# A nanobody against a cyclophilin from Oceanospirillum sediminis

The nanobody covers a patch of the Oceanospirillum sediminis cyclophilin where strands meet loops, and where aromatic side chains lie among charged and polar ones. All structures and binding outcomes described here come from computation, and none is measured.

Target sequence: MYHIQIALGDQIILAQLENNATSRDFIALLPLDIELSDYALTEKVTDLPVKLSTAGAPNGFDPGPGDITYYAPWGNLAIFYRDFSYSRGLINLGKITQGAEHLSFSGNKHARIEQIK

Starting nanobody: QVQLVESGGGVVQTGDSLMLSCTVSGHTFFSHRLGWFRQTPRKQREFVAAINGNGAIAIYGNSVKGRFTVSRDNAKNMVYLRMNSLKPEDTAVYFCAVGRLPLSLGEEPSDYDYWGQGTQVTVSS

Here is the predicted structure of the unmutated complex.
């Protein structure tokens, strides 16, 4: 398991990521400064600067609140705060453990993502 | 309110190159995928190309792959479609579109929320 922090100014989100090829590539990009924007009132999204490995990934994933995912066809991070339908090409990276309520903002917000111990 | 304006269409000869532009205004352009579609009378809109918000990934329809290139300049809120080796079959109204569906392939018109009015490209024999 990897541990990360997502900082939205003074609001902190903590998460655990799975040890898979996609998650390892994501961790290797950290730290990241990104802009989170909302999609469909279900998830926050941002484009990553490079494609991540999809080695060993299932064909799709059925995401729910707190899931941290990667959409392989377009190379974006998607962090869910509500249920969404099964999506082909969606890869589970892990799950929020604390602070998911901080994702209920409107508009865009700057976030800093870092690996932590 | 998001507005899209295409420009750069015109009449050209077979084998020519042409560059279309799409100016996007009104919203946070940088985080949105932009797609190019084209349409002839009595046909459904055909997927041409799409590019993600930061420009790192582009995809192309089979009929244009290798001939067309999509790019974007987020500082100017513009997306470009460079069309090389044009054929009469490329004659169409070209539309740009912006979508908020990050979990879609972006190849269907229903994947896009906002559309421009289109620009005519005519390729003579």
């Amino acid at each position: 398991m990897y541990h990360i922090q997502i900082a939205l100014g003074d609001q902190i989100i903590l998460a655990q990521l799975e040890n898979n090829a996609t998650s390892r590539d994501f961790i290797a990009l950290l730290p990241l400064d990104i802009e989170l924007s909302d999609y469909a009132l279900t998830e926050k999204v941002t484009d990553l600067p490079v494609k991540l490995s999809t080695a060993g990934a299932p064909n799709g994933f059925d995401p729910g609140p707190g899931d941290i995912t990667y959409y392989a066809p377009w190379g974006n991070l998607a962090i869910f705060y509500r249920d969404f339908s099964y999506s082909r090409g969606l890869i589970n990276l892990g799950k929020i453990t604390q602070g998911a309520e901080h994702l209920s903002f409107s508009g865009n917000k700057h976030a800093r993502i870092e690996q932590i111990k | 309110q998001v507005q899209l304006v295409e420009s750069g269409g015109g009449v050209v000869q077979t084998g020519d190159s042409l560059m279309l532009s799409c100016t996007v205004s009104g919203h946070t352009f940088f985080s949105h995928r932009l797609g190019w579609f084209r349409q002839t009378p009595r046909k459904q809109r055909e997927f041409v190309a799409a590019i993600n918000g930061n420009g790192a990934i582009a995809i192309y329809g089979n009929s244009v792959k290798g001939r067309f290139t999509v790019s974007r300049d987020n500082a100017k809120n513009m997306v470009y479609l460079r069309m090389n080796s044009l054929k009469p079959e490329d004659t169409a109204v070209y539309f740009c579109a912006v979508g908020r569906l990050p979990l879609s392939l972006g190849e269907e018109p229903s994947d896009y929320d906002y559309w421009g009015q289109g620009t005519q490209v005519t390729v003579s024999s």

Residues are numbered sequentially along each chain, without an antibody numbering scheme. At the start, the binder's CDR1 and CDR2 gather around target W74, with CDR2 also reaching D47, L48 and K51. CDR3 lies against target Y39, V45, Y71, P73, F80 and F84. Each round makes substitutions in the parent, the best design so far, and is compared with it.

## Round 1: I57G and L103N

Together, I57G and L103N are predicted to be severely damaging. In the parent, I57 in CDR2 rests against target K51 and W74, and L103 in CDR3 sits among the rings of target Y71, F80 and F84. The variant cannot be placed reliably on the target. Both substitutions remove nonpolar surface, so either could be responsible.

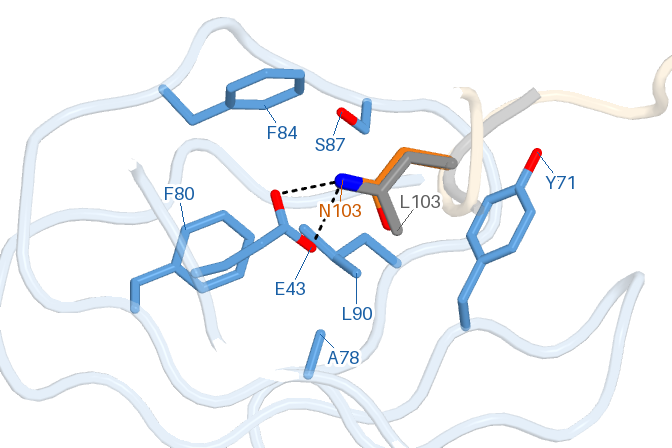
L103N near target Y71, F80 and F84, with the old side chain gray, the new one orange and target residues blue. Throughout, dashed lines are the polar contacts of just the one model drawn; the text follows the consensus of the predictions, so the two can differ.

## Round 2: T28K and P102L

T28K with P102L leaves predicted binding about the same, and the parent stays. T28 in CDR1 only grazes target N108, and lysine finds no lasting partner. In CDR3, leucine keeps the proline's contact with target Y39 but loses V45, so the proline ring appears dispensable.

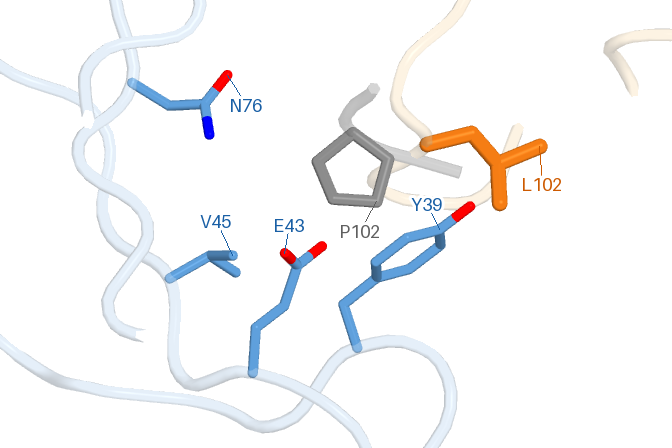
P102L beside target Y39, E43, V45 and N76.

## Round 3: L101K and P102F

The CDR3 pair L101K and P102F gives a predicted gain and becomes the parent. The partners are unchanged: K101 lies against target Y39, and F102 against Y39 and V45. Lysine's hydrocarbon stem can stand in for leucine, and phenylalanine offers a broader face than proline, but the contacts do not show which matters.

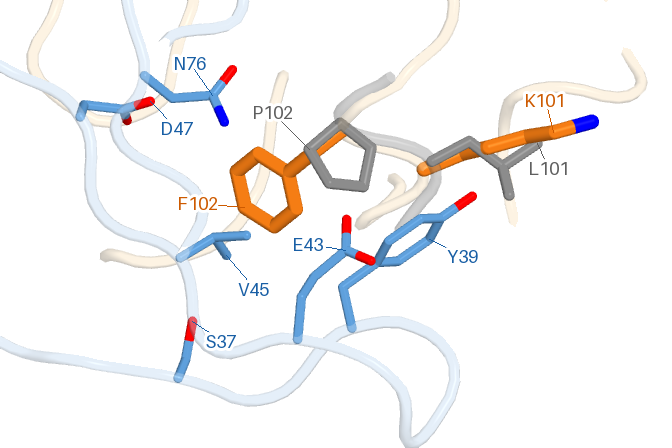
P102F and L101K with target Y39, V45 and neighboring residues.

## Round 4: I57V, F102L and L105F

With I57V, F102L and L105F, predicted binding is weaker, and the variant is set aside. V57 still meets target K51 and W74. L102 keeps Y39 and V45 and adds a backbone hydrogen bond to Y39. F105, in CDR3, keeps the contact with target P73 and the backbone bond to W74, and also reaches R88. These added contacts leave the loss unexplained.

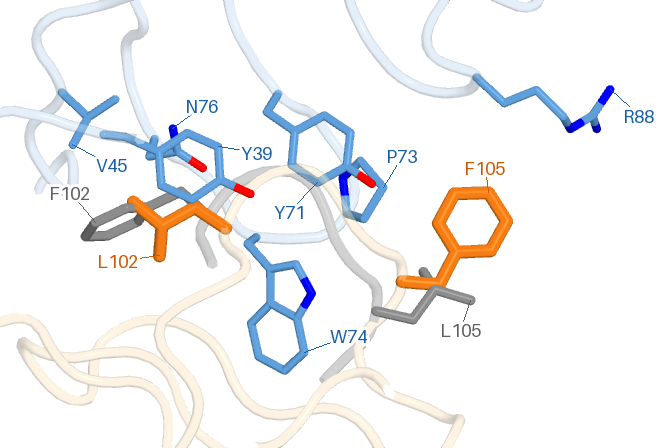
F102L and L105F among target Y39, V45, P73, W74 and R88.

## Round 5: F30Y, I51V and N54T

F30Y, I51V and N54T are predicted to be tolerated, with no real change, so the parent remains. Position 30 in CDR1 has no stable partner either way, and position 51 in CDR2 only brushes target W74. T54 gives up a backbone hydrogen bond to target D47, keeps the bond to the L48 backbone, and lies against D47, L48 and P49. Binder A56 now touches V50, and the F102 backbone bonds to Y39. The exchanges may simply balance.

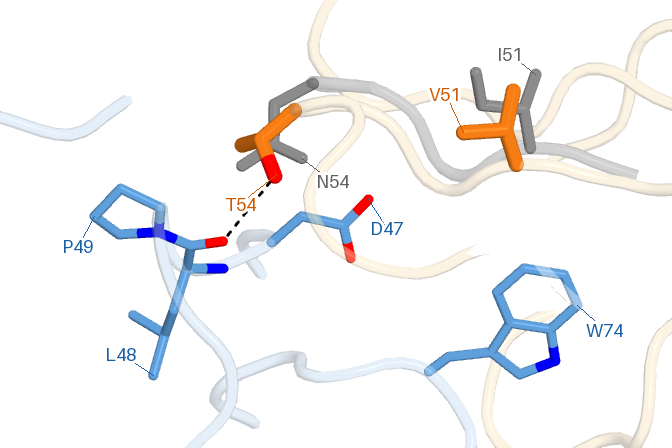
N54T and I51V near target D47, L48, P49 and W74.

## Round 6: F102L and L105F

F102L and L105F make a poorer predicted binder, which is not kept. L102 again adds a backbone bond to target Y39, F105 makes the same contacts as leucine, and binder N52 loses touch with target D47. The contacts offer little explanation, but the loss in round 4 evidently does not require I57V.

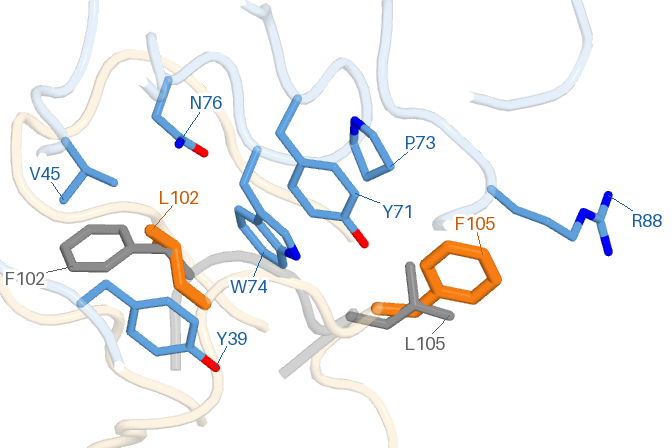
F102L and L105F with target Y39, V45, Y71, P73 and W74.

## Round 7: I51E, I57A and L103R

A large predicted loss follows I51E, I57A and L103R. No dependable binding arrangement emerges. Alanine shortens the side chain facing target K51 and W74, arginine brings charge to the site lined by Y39, Y71, F80 and F84, and glutamate replaces an isoleucine that may support CDR2. Their shares of the loss cannot be separated.

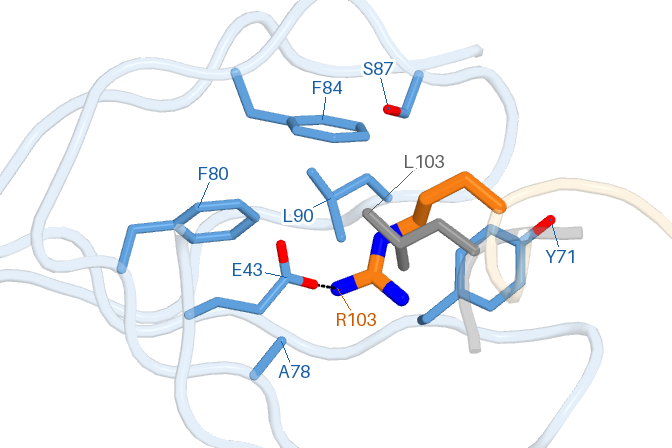
L103R near target E43, Y71, F80 and F84.

## Round 8: G53E and L103Y

Predicted binding is far weaker with G53E and L103Y. The model finds no convincing placement. In the parent, the backbone of G53 in CDR2 bonds to target D47, so glutamate could put like charges close together. Tyrosine also asks more room of the aromatic site than leucine does. This pair alone cannot distinguish the two effects.

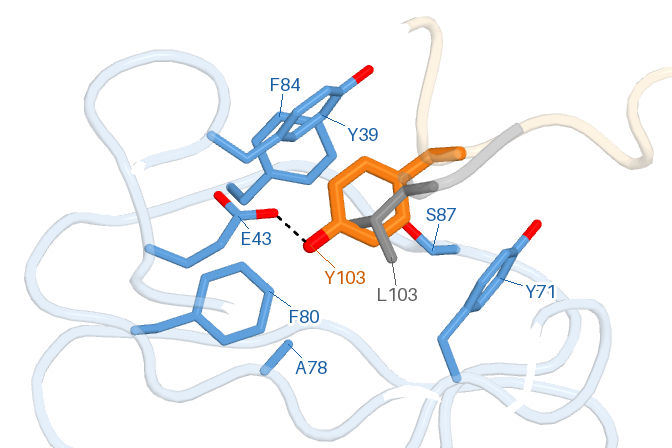
L103Y beside target Y39, E43, Y71, F80 and F84.

## Round 9: G99L, F102L and L105F

The combination of G99L, F102L and L105F is predicted to be advantageous and becomes the parent. G99 in CDR3 has no regular partner, whereas leucine reaches target W74. L102 bonds to Y39 through its backbone, and F105 touches P73 and R88 but loses its backbone bond to W74. Binder R33 gains a hydrogen bond to target N76, while N52 leaves D47.

Only G99L separates this variant from that of round 6, so it accounts for the reversal. It may cover more of the tryptophan, restrain the loop, or both.

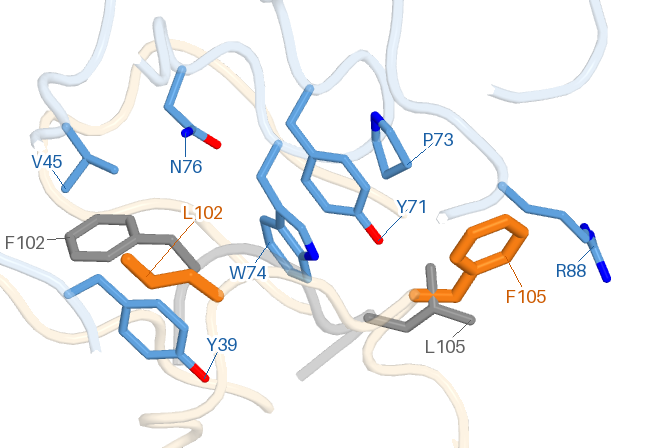
F102L and L105F near target Y39, P73, W74, N76 and R88.

## Round 10: N52Y and L102D

N52Y and L102D yield a much poorer predicted binder. Its position on the target is unresolved. N52 in CDR2 touches target W74 and bonds to its backbone, a fit that bulky tyrosine may not reproduce. Aspartate puts a charge against target Y39 and V45, where every earlier occupant is nonpolar. Either change could be costly.

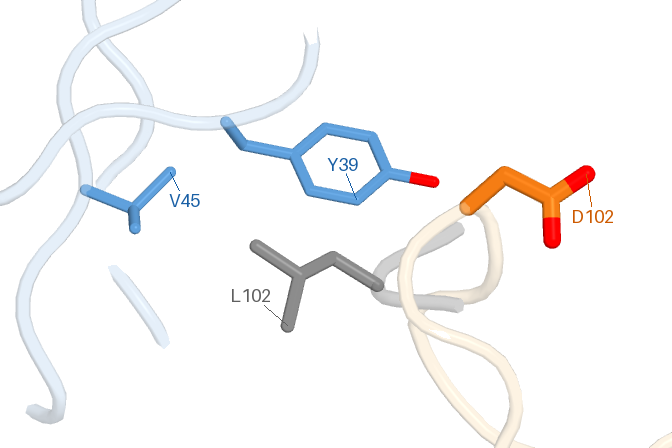
L102D beside target Y39 and V45, with the variant laid onto the earlier design's pose.

## Round 11: R33P and L99G

R33P with L99G brings a steep predicted loss. The complex can no longer be modelled with confidence. Both parent residues touch target W74, and R33 in CDR1 also bonds to N76. This variant is the round 6 design plus R33P, and that design still has a defined placement. Proline therefore seems decisive, perhaps by removing the arginine's contacts or distorting the backbone.

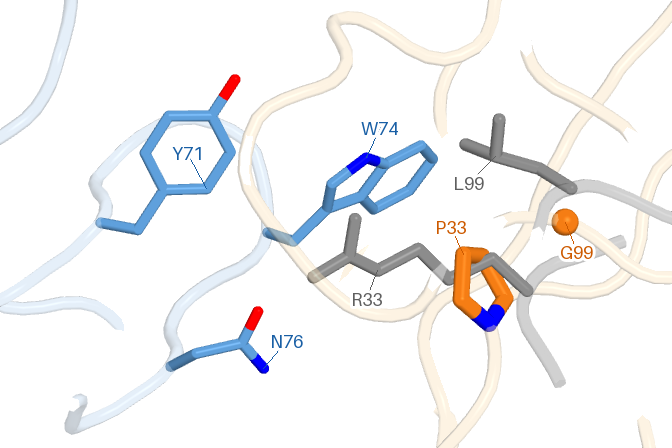
R33P and L99G near target Y71, W74 and N76.

## Round 12: I57V and L103Y

Predicted binding is far stronger with I57V and L103Y, and this variant becomes the parent. V57 keeps target K51 and W74. Where L103 touches Y71 and F84, tyrosine also reaches Y39, E43 and S87 and forms a hydrogen bond to E43. Binder L99 loses contact with W74, and L102 with V45.

Tyrosine is the likelier source of the gain, since its ring suits the aromatic lining and its hydroxyl suits the carboxylate, though it is not tested alone. The result also casts suspicion on G53E in round 8, although the parents differ.

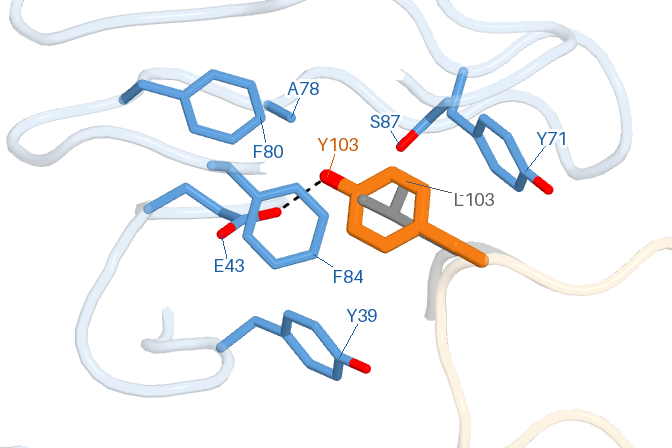
L103Y among target Y39, E43, Y71, F84 and S87.

## Round 13: V57R, L102P and F105P

The trio V57R, L102P and F105P is predicted to be very damaging. No trustworthy complex results. Arginine brings positive charge toward target K51, while proline at 105 removes the ring lying against P73 and R88 and constrains CDR3. Proline at 102 is accommodated in the starting design, which makes it a less obvious cause.

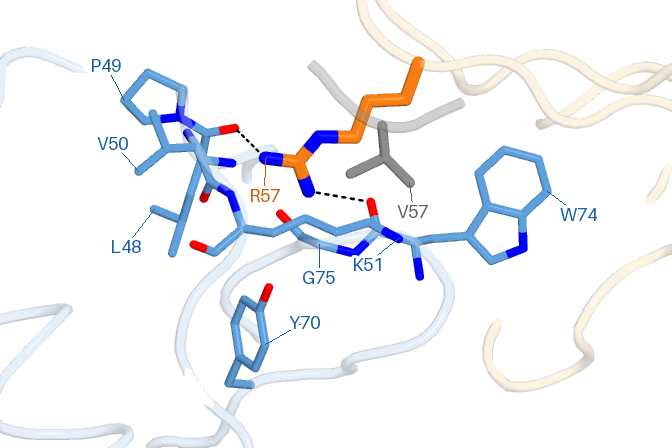
V57R near target P49, V50, K51 and W74.

## Round 14: I51V, G53V and Y103D

I51V, G53V and Y103D cause a large predicted loss. V51 still skims target W74, V53 keeps the backbone bond to D47, and binder L99 regains W74. D103 touches Y39 and F84 and bonds to Y39 and, through its backbone, Y71, but loses E43 and S87. A short acid probably fills this site poorly and repels E43, although G53V may contribute.

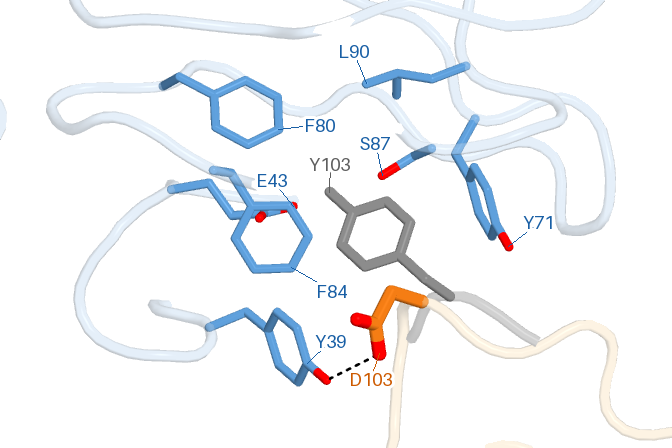
Y103D with target Y39, E43, Y71 and F84.

## Round 15: R33K and Y103H

With R33K and Y103H, predicted binding is much weaker. Lysine stays against target W74 but loses the bond to N76. Histidine keeps Y39, F84 and the bond to E43, yet no longer touches Y71 or S87, and binder A56 loses target P49. Keeping the positive charge and the E43 bond is not enough, which suggests that size and shape matter at one or both positions.

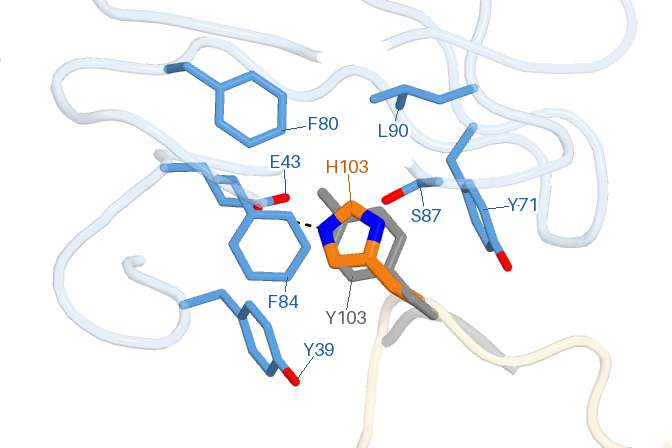
Y103H with target Y39, E43, Y71, F84 and S87.

## What the predictions favor

The best design comes from round 12 and carries I57V, G99L, L101K, P102L, L103Y and L105F. It is a far better predicted binder than the start, with a confidently modelled interface.

Final nanobody: QVQLVESGGGVVQTGDSLMLSCTVSGHTFFSHRLGWFRQTPRKQREFVAAINGNGAVAIYGNSVKGRFTVSRDNAKNMVYLRMNSLKPEDTAVYFCAVLRKLYSFGEEPSDYDYWGQGTQVTVSS

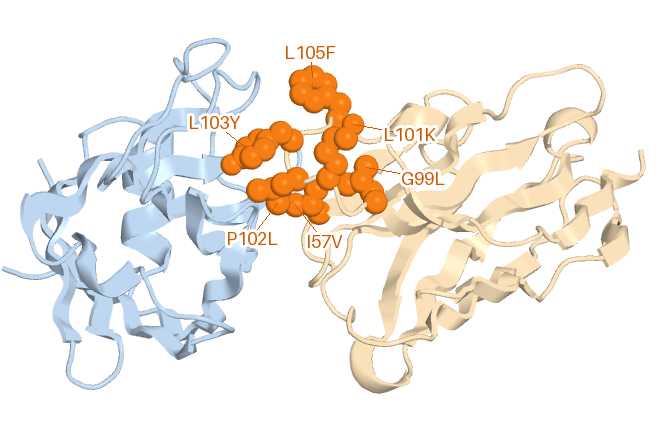
The final complex, with the target pale blue, the binder pale orange and side chains that differ from the start as orange spheres.

The predictions favor a binder that surrounds target W74 and fills the aromatic site beside E43. Around W74, they favor arginine at 33, which also bonds to N76, asparagine at 52, and nonpolar side chains at 50, 57 and 59, with valine or isoleucine at 57. Binder G53 and N54 hold target D47 and L48 through hydrogen bonds, and threonine appears acceptable at 54.

In CDR3, the predictions favor tyrosine at 103, spanning target Y39, Y71 and F84 while bonding to E43. They also favor a nonpolar residue at 102 against Y39, and retain the backbone bonds from S104 to Y71 and W74. Leucine at 102 and phenylalanine at 105 come out ahead as a pair only alongside L99, even though L99's own contact with W74 comes and goes.

The changes to avoid, each seen only in combination, are small or charged residues at 57 and 103, histidine at 103, acids at 51, 53 and 102, tyrosine at 52, valine at 53, proline at 105, and proline or lysine at 33.